Side-chain replacements in a minibinder for a Planctomycetia protein

The target is a carboxymuconolactone decarboxylase-like domain-containing protein from Planctomycetia, and the binder is a 71-residue helical design. All structures and binding effects here are computed predictions, not measurements.

Target sequence: MPKESKPTEDATQMLAEIEAFESAYGYNADYMKDLFARSPESFRRFRAARPMTMHYDQLTAEAYFTAAITVMQQEDCSGCLELNVKMAKEAGVSEQLIEQMVESPERLPAELKDVRDHTLNCLGAGAIDEEVALRIERHFGEAAFGELAIAIVGVRIYPGLKRALMKMQSCHMPHNAAGE

Starting binder: GLSPHQRERRRRQRRARKILEALLPQKLREAGSPEPSRAERRRAALLAFVEAAQKHGVGPFAREAFLQMFP

Folding the sequences together gives this model.
Amino acid sequence: MPKESKPTEDATQMLAEIEAFESAYGYNADYMKDLFARSPESFRRFRAARPMTMHYDQLTAEAYFTAAITVMQQEDCSGCLELNVKMAKEAGVSEQLIEQMVESPERLPAELKDVRDHTLNCLGAGAIDEEVALRIERHFGEAAFGELAIAIVGVRIYPGLKRALMKMQSCHMPHNAAGE
Amino acid sequence: GLSPHQRERRRRQRRARKILEALLPQKLREAGSPEPSRAERRRAALLAFVEAAQKHGVGPFAREAFLQMFP
């Protein structure tokens, strides 16, 4: 006997997952709820792409978050930026390095400046510089360079989706916006 | 062997997994289901993830562990 597979339970599970992420990080994810309401299959495809982020086995946490924070600054997504700052702290990146990434990138160690410059070039702020890319690969390794490449592409999905859904206002951190 | 940064990442992954594994039975007991369904176990794991992130500062690694359990 064919039987309904609990379609409302699937929706409940996905909404609970989005709400858990909001609660865990104080992050406004209305755009994810909006996408799910419009097109559950589109949300599932977005969800399946999430593992492109937070994969840094050979790459250091410092290098990963230098790239991620650079992307979020370039995309002008304050909510995404604040989220990545929290995640960097939880990953063990020092407060001093995080402040450099966010406020004074000219003070970063040379290898992290190379990561930032390469990231900006990938985003179209400048031409790809083969010498910068070679230094990154030499310093961090071939596998780490691959991890960096997919991190840059993966983290862009978040501000890109917000913008495409006309939800960029939700990039502001609610508690920061209220007190500033 | 592993590099210093790989050892640190593994340490944080292990710590997060231990915290999530400790919290999950607690969340299942709080739910009160003697034979929890997969959906009930998933919900309990989400609650454990939230607490791990909020109270223990292991959010990214706890989320990774949750997604490995419930892809």

The binder's first helix meets a target loop that includes Tyr56 and Asp57. Its second lies along the target helix running through Ala16, Ala20 and Ala24, and its third reaches the target's Phe21, Met54, Met87 and Glu90. Each variant is compared with the reference, the best design so far, which is initially this one.

Problem: What does L67D do to the predicted strength of the complex?

Solution: It weakens it greatly. Leu67, in the binder's third helix, only grazes the target's Arg47. Aspartate might seem a natural partner for arginine, but the variant cannot be placed reliably on the target. Putting a charge at a hydrophobic position may be the cost.

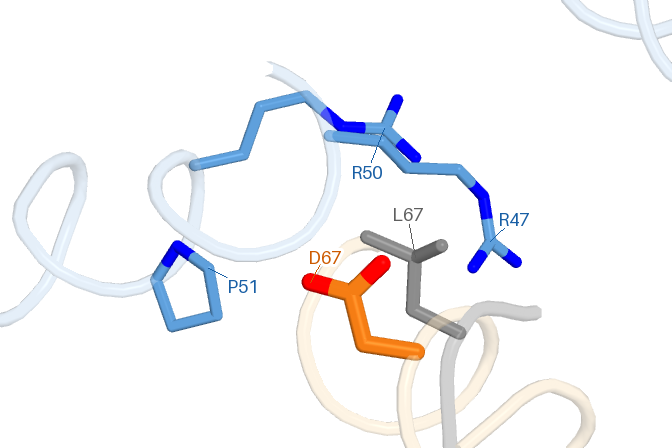
L67D near the target's Arg47, Arg50 and Pro51, with the old side chain gray, the new one orange and target residues blue. Each close-up shows one of several predicted models, with close polar atoms joined by dashes; the discussion ignores those that don't recur across predictions.

Problem: Indicate whether R10K raises, lowers or preserves predicted binding.

Solution: It lowers it sharply. Arg10, in the binder's first helix, forms a salt bridge with the target's Asp57. Lysine keeps the charge, yet the variant's placement becomes uncertain, suggesting that arginine's reach and forked hydrogen-bonding tip matter.

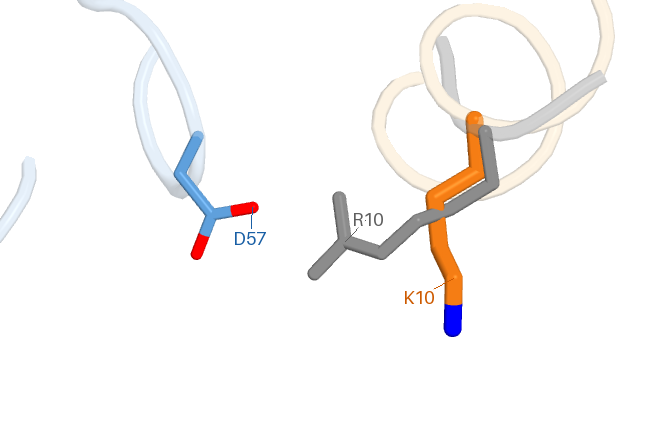
R10K beside the target's Asp57, with the variant laid onto the earlier design's pose.

Problem: If the reference acquires A53M, which way does predicted binding move?

Solution: Steeply downward. Ala53, in the binder's second helix, rests against the target's Ala24. With methionine, no dependable binding arrangement emerges, perhaps because the helices sit too close for a long side chain.

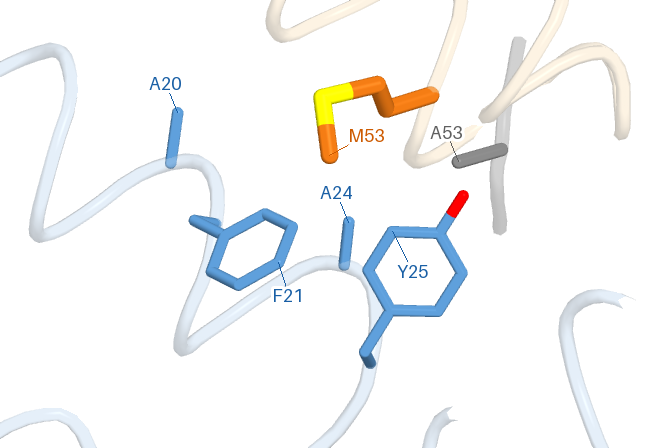
A53M with the target's Ala20, Phe21, Ala24 and Tyr25.

Problem: Is L46I likely to hurt the interaction?

Solution: Yes, badly, by the prediction. Leu46, in the binder's second helix, nestles against the target's Ala16, Glu17 and Ala20. Isoleucine is equally large and hydrophobic but branches nearer the backbone, and the variant has no convincing fit. The site probably depends on leucine's shape.

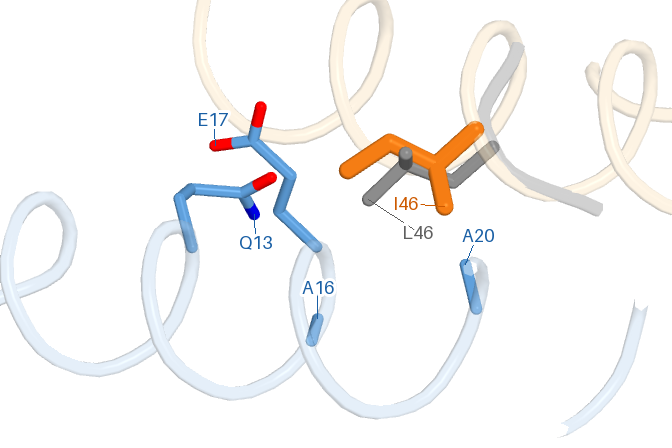
L46I with the target's Gln13, Ala16, Glu17 and Ala20.

Problem: Does R10Y leave predicted binding unchanged?

Solution: No, it falls a long way. Tyrosine at binder position 10 cannot form the salt bridge to the target's Asp57, and the complex is again uncertain. With lysine also faring poorly, the position appears to need arginine itself.

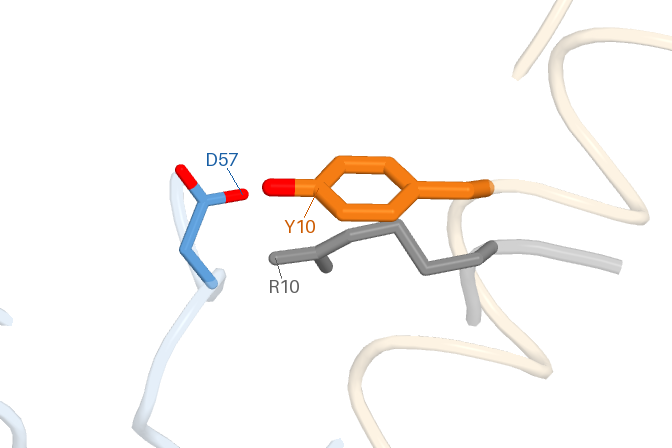
R10Y beside the target's Asp57.

Problem: What does P71A do to the predicted strength of the complex?

Solution: It weakens it severely, leaving no trustworthy placement. Pro71, the binder's last residue, lies outside the helices and only brushes the target's Arg47. So marginal a contact does not explain the loss.

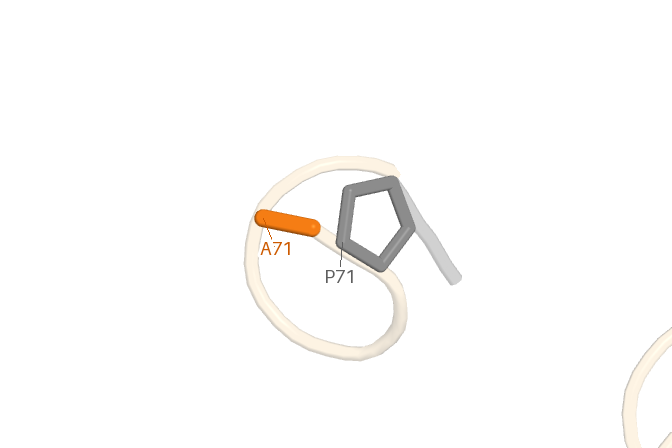
P71A, with no target residue close enough to be drawn.

Problem: Indicate whether A39H raises, lowers or preserves predicted binding.

Solution: It lowers it. Ala39, in the binder's second helix, skims the target's Glu9 and Gln13. A histidine ring might crowd this edge, but the variant's position is too uncertain to tell.

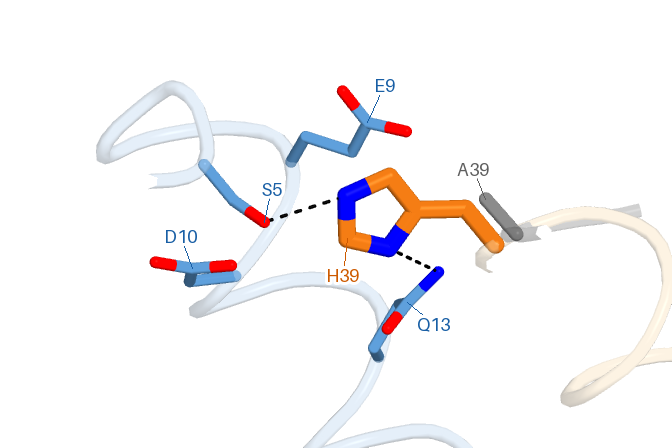
A39H with the target's Ser5, Glu9, Asp10 and Gln13.

Problem: If the reference acquires R63W, which way does predicted binding move?

Solution: Upward. Arg63, in the binder's third helix, leans on the target's Phe21 but brings a positive charge close to the target's Arg50. Tryptophan lies against the target's Glu17 instead. Relief of the repulsion, along with a broad packing surface, plausibly outweighs the loss of a backbone hydrogen bond from binder Gly59 to target Tyr25. This variant becomes the reference.

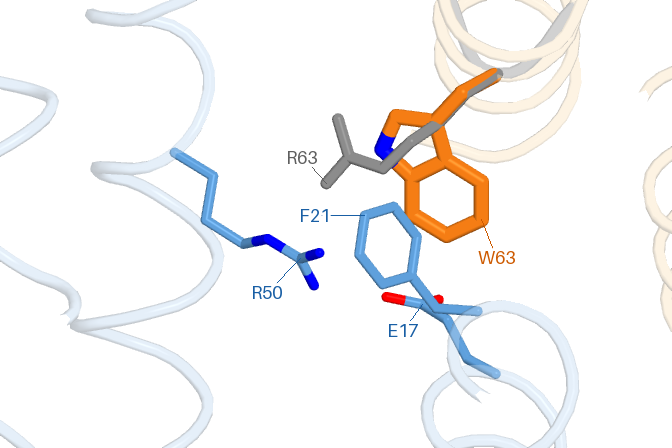
R63W with the target's Glu17, Phe21 and Arg50.

Problem: Is L46H likely to hurt the interaction?

Solution: Yes, a large loss is predicted. Histidine touches the same target residues as leucine, namely Ala16, Glu17 and Ala20, but binder Arg42 loses its hydrogen bond to the backbone of target Gln13. A flat, polar ring probably suits this alanine-rich patch poorly, and as with isoleucine, leucine's shape seems hard to replace.

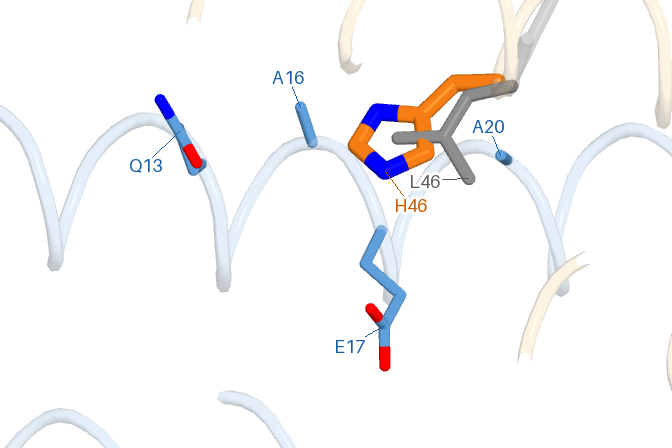
L46H with the target's Gln13, Ala16, Glu17 and Ala20.

Problem: Does L67V leave predicted binding unchanged?

Solution: Yes, essentially. Valine gives up the binder's faint contact with the target's Arg47, which seems dispensable. The contrast with aspartate suggests that hydrophobic character matters more here. The reference keeps leucine.

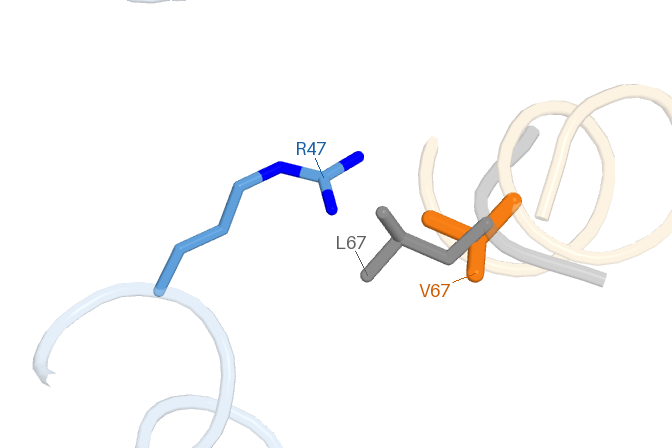
L67V near the target's Arg47.

Problem: What does R43K do to the predicted strength of the complex?

Solution: Nothing notable. Arg43, in the binder's second helix, hardly reaches the target's Ala16, and lysine makes no lasting contact. Unlike Arg10, this arginine has no salt bridge with the target to lose, which may explain the tolerance. The reference stands.

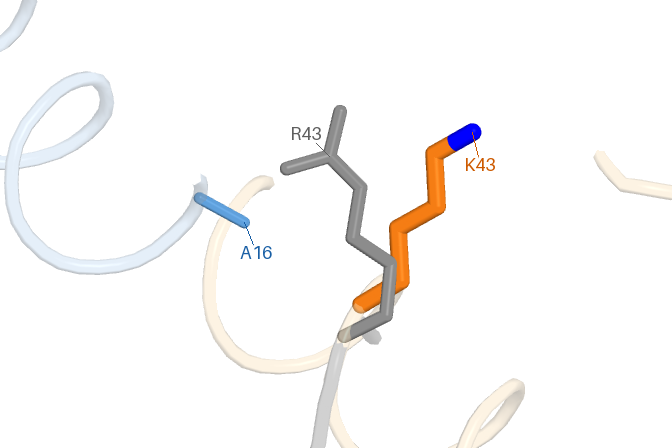
R43K near the target's Ala16.

Problem: Indicate whether F49N raises, lowers or preserves predicted binding.

Solution: It roughly preserves it. Phe49, in the binder's second helix, covers the target's Ala20, Phe21 and Ala24, while asparagine holds none of them steadily. Gains elsewhere may compensate: binder Gly59 recovers its backbone hydrogen bond to target Tyr25, and binder Phe66 settles against target Glu17. The reference retains phenylalanine.

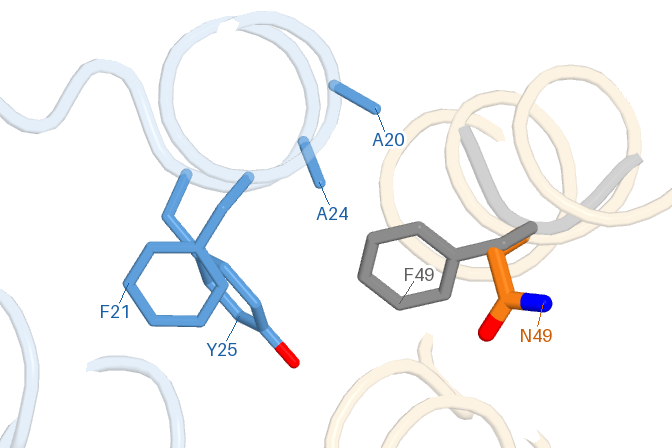
F49N with the target's Ala20, Phe21, Ala24 and Tyr25.

Problem: If the reference acquires V50D, which way does predicted binding move?

Solution: Far downward. Val50, in the binder's second helix, sits against the target's Ala20 and Ser23. Aspartate trades that packing for a hydrogen bond to Ser23, and binder Phe66 gains contact with target Glu17. These gains probably cannot repay the lost packing and the cost of partly shielding a charge from water.

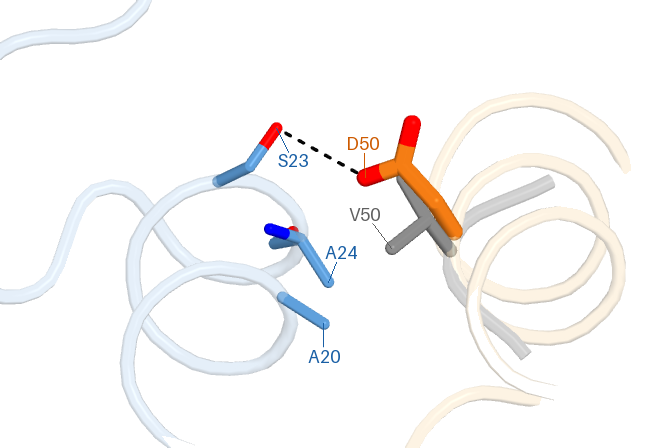
V50D with the target's Ala20, Ser23 and Ala24.

Problem: Is P60I likely to hurt the interaction?

Solution: No, it is predicted to help greatly. Pro60, in the binder's third helix, touches the target's Met54, Met87 and Glu90. Isoleucine keeps those contacts, adds Ala91, and makes backbone hydrogen bonds to the target's Tyr25 and Glu90. Binder Phe61 also reaches Ala91, although binder Arg12 loses its hydrogen bond to the Glu90 backbone. The gain likely combines fuller hydrophobic packing with a backbone NH, which proline lacks. The reference now carries R63W+P60I.

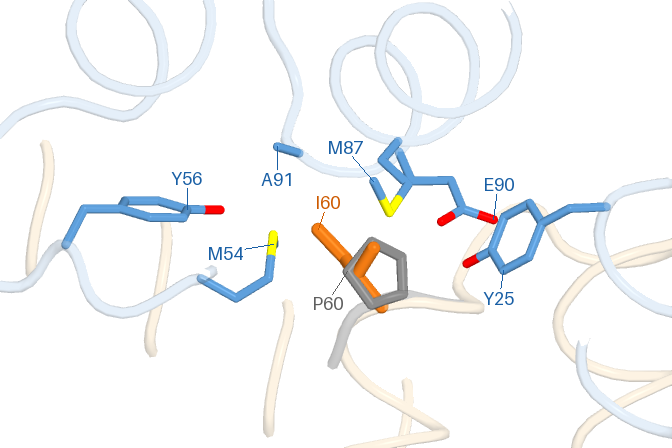
P60I with the target's Tyr25, Met54, Tyr56, Met87, Glu90 and Ala91.

Problem: Does G59N leave predicted binding unchanged?

Solution: No, it drops substantially. Gly59, in the binder's third helix, now hydrogen-bonds through its backbone to the target's Glu90. Asparagine also bonds to Glu90 and presses against it and target Tyr25, while binder Phe49 loses contact with target Phe21. A side chain here may wedge the surfaces out of their close fit.

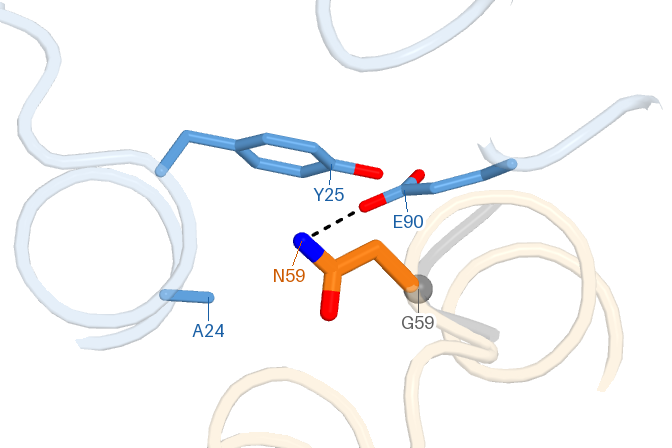
G59N with the target's Ala24, Tyr25 and Glu90.

Problem: What does G57T do to the predicted strength of the complex?

Solution: Very little. Gly57, in a binder loop, just reaches the target's Glu90. Threonine lies against that residue, and binder Arg9 gains a hydrogen bond to the backbone of target Tyr56. The added contacts bring no clear benefit, so the reference stays.

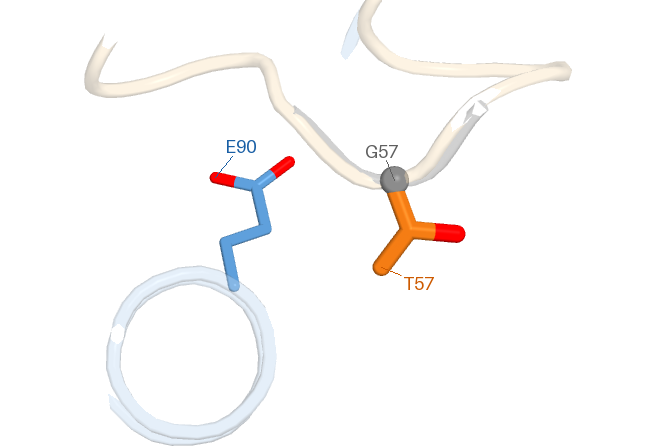
G57T beside the target's Glu90.

The best design overall is R63W+P60I. It has a confidently modelled interface and is predicted to bind much better than the starting design.

Final binder: GLSPHQRERRRRQRRARKILEALLPQKLREAGSPEPSRAERRRAALLAFVEAAQKHGVGIFAWEAFLQMFP

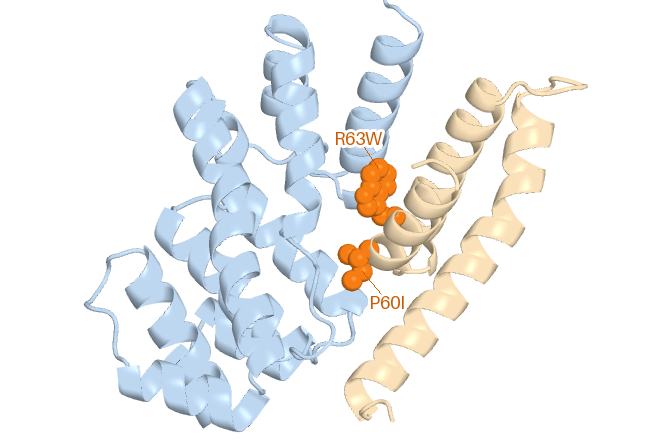
The final complex, with the target pale blue, the binder pale orange and the side chains that differ from the start as orange spheres.

Against this target, the predictions favor a binder with Arg10 paired to the target's Asp57, and with Leu46, Val50 and a small Ala53 fitted to the target's alanine-rich helix. In the binder's third helix, they favor glycine at 59, a hydrophobic residue with a free backbone NH at 60 against the target's Met54, Met87 and Ala91, and tryptophan in place of the arginine at 63 near the target's Arg50.

Binder positions 43, 49 and 57 tolerate the replacements tried, and position 67 accepts valine. The predictions argue against aspartate at 50 or 67, extra bulk at 39, 53 or 59, and alanine in place of Pro71. At 10 and 46, even the closest chemical substitutes are best avoided.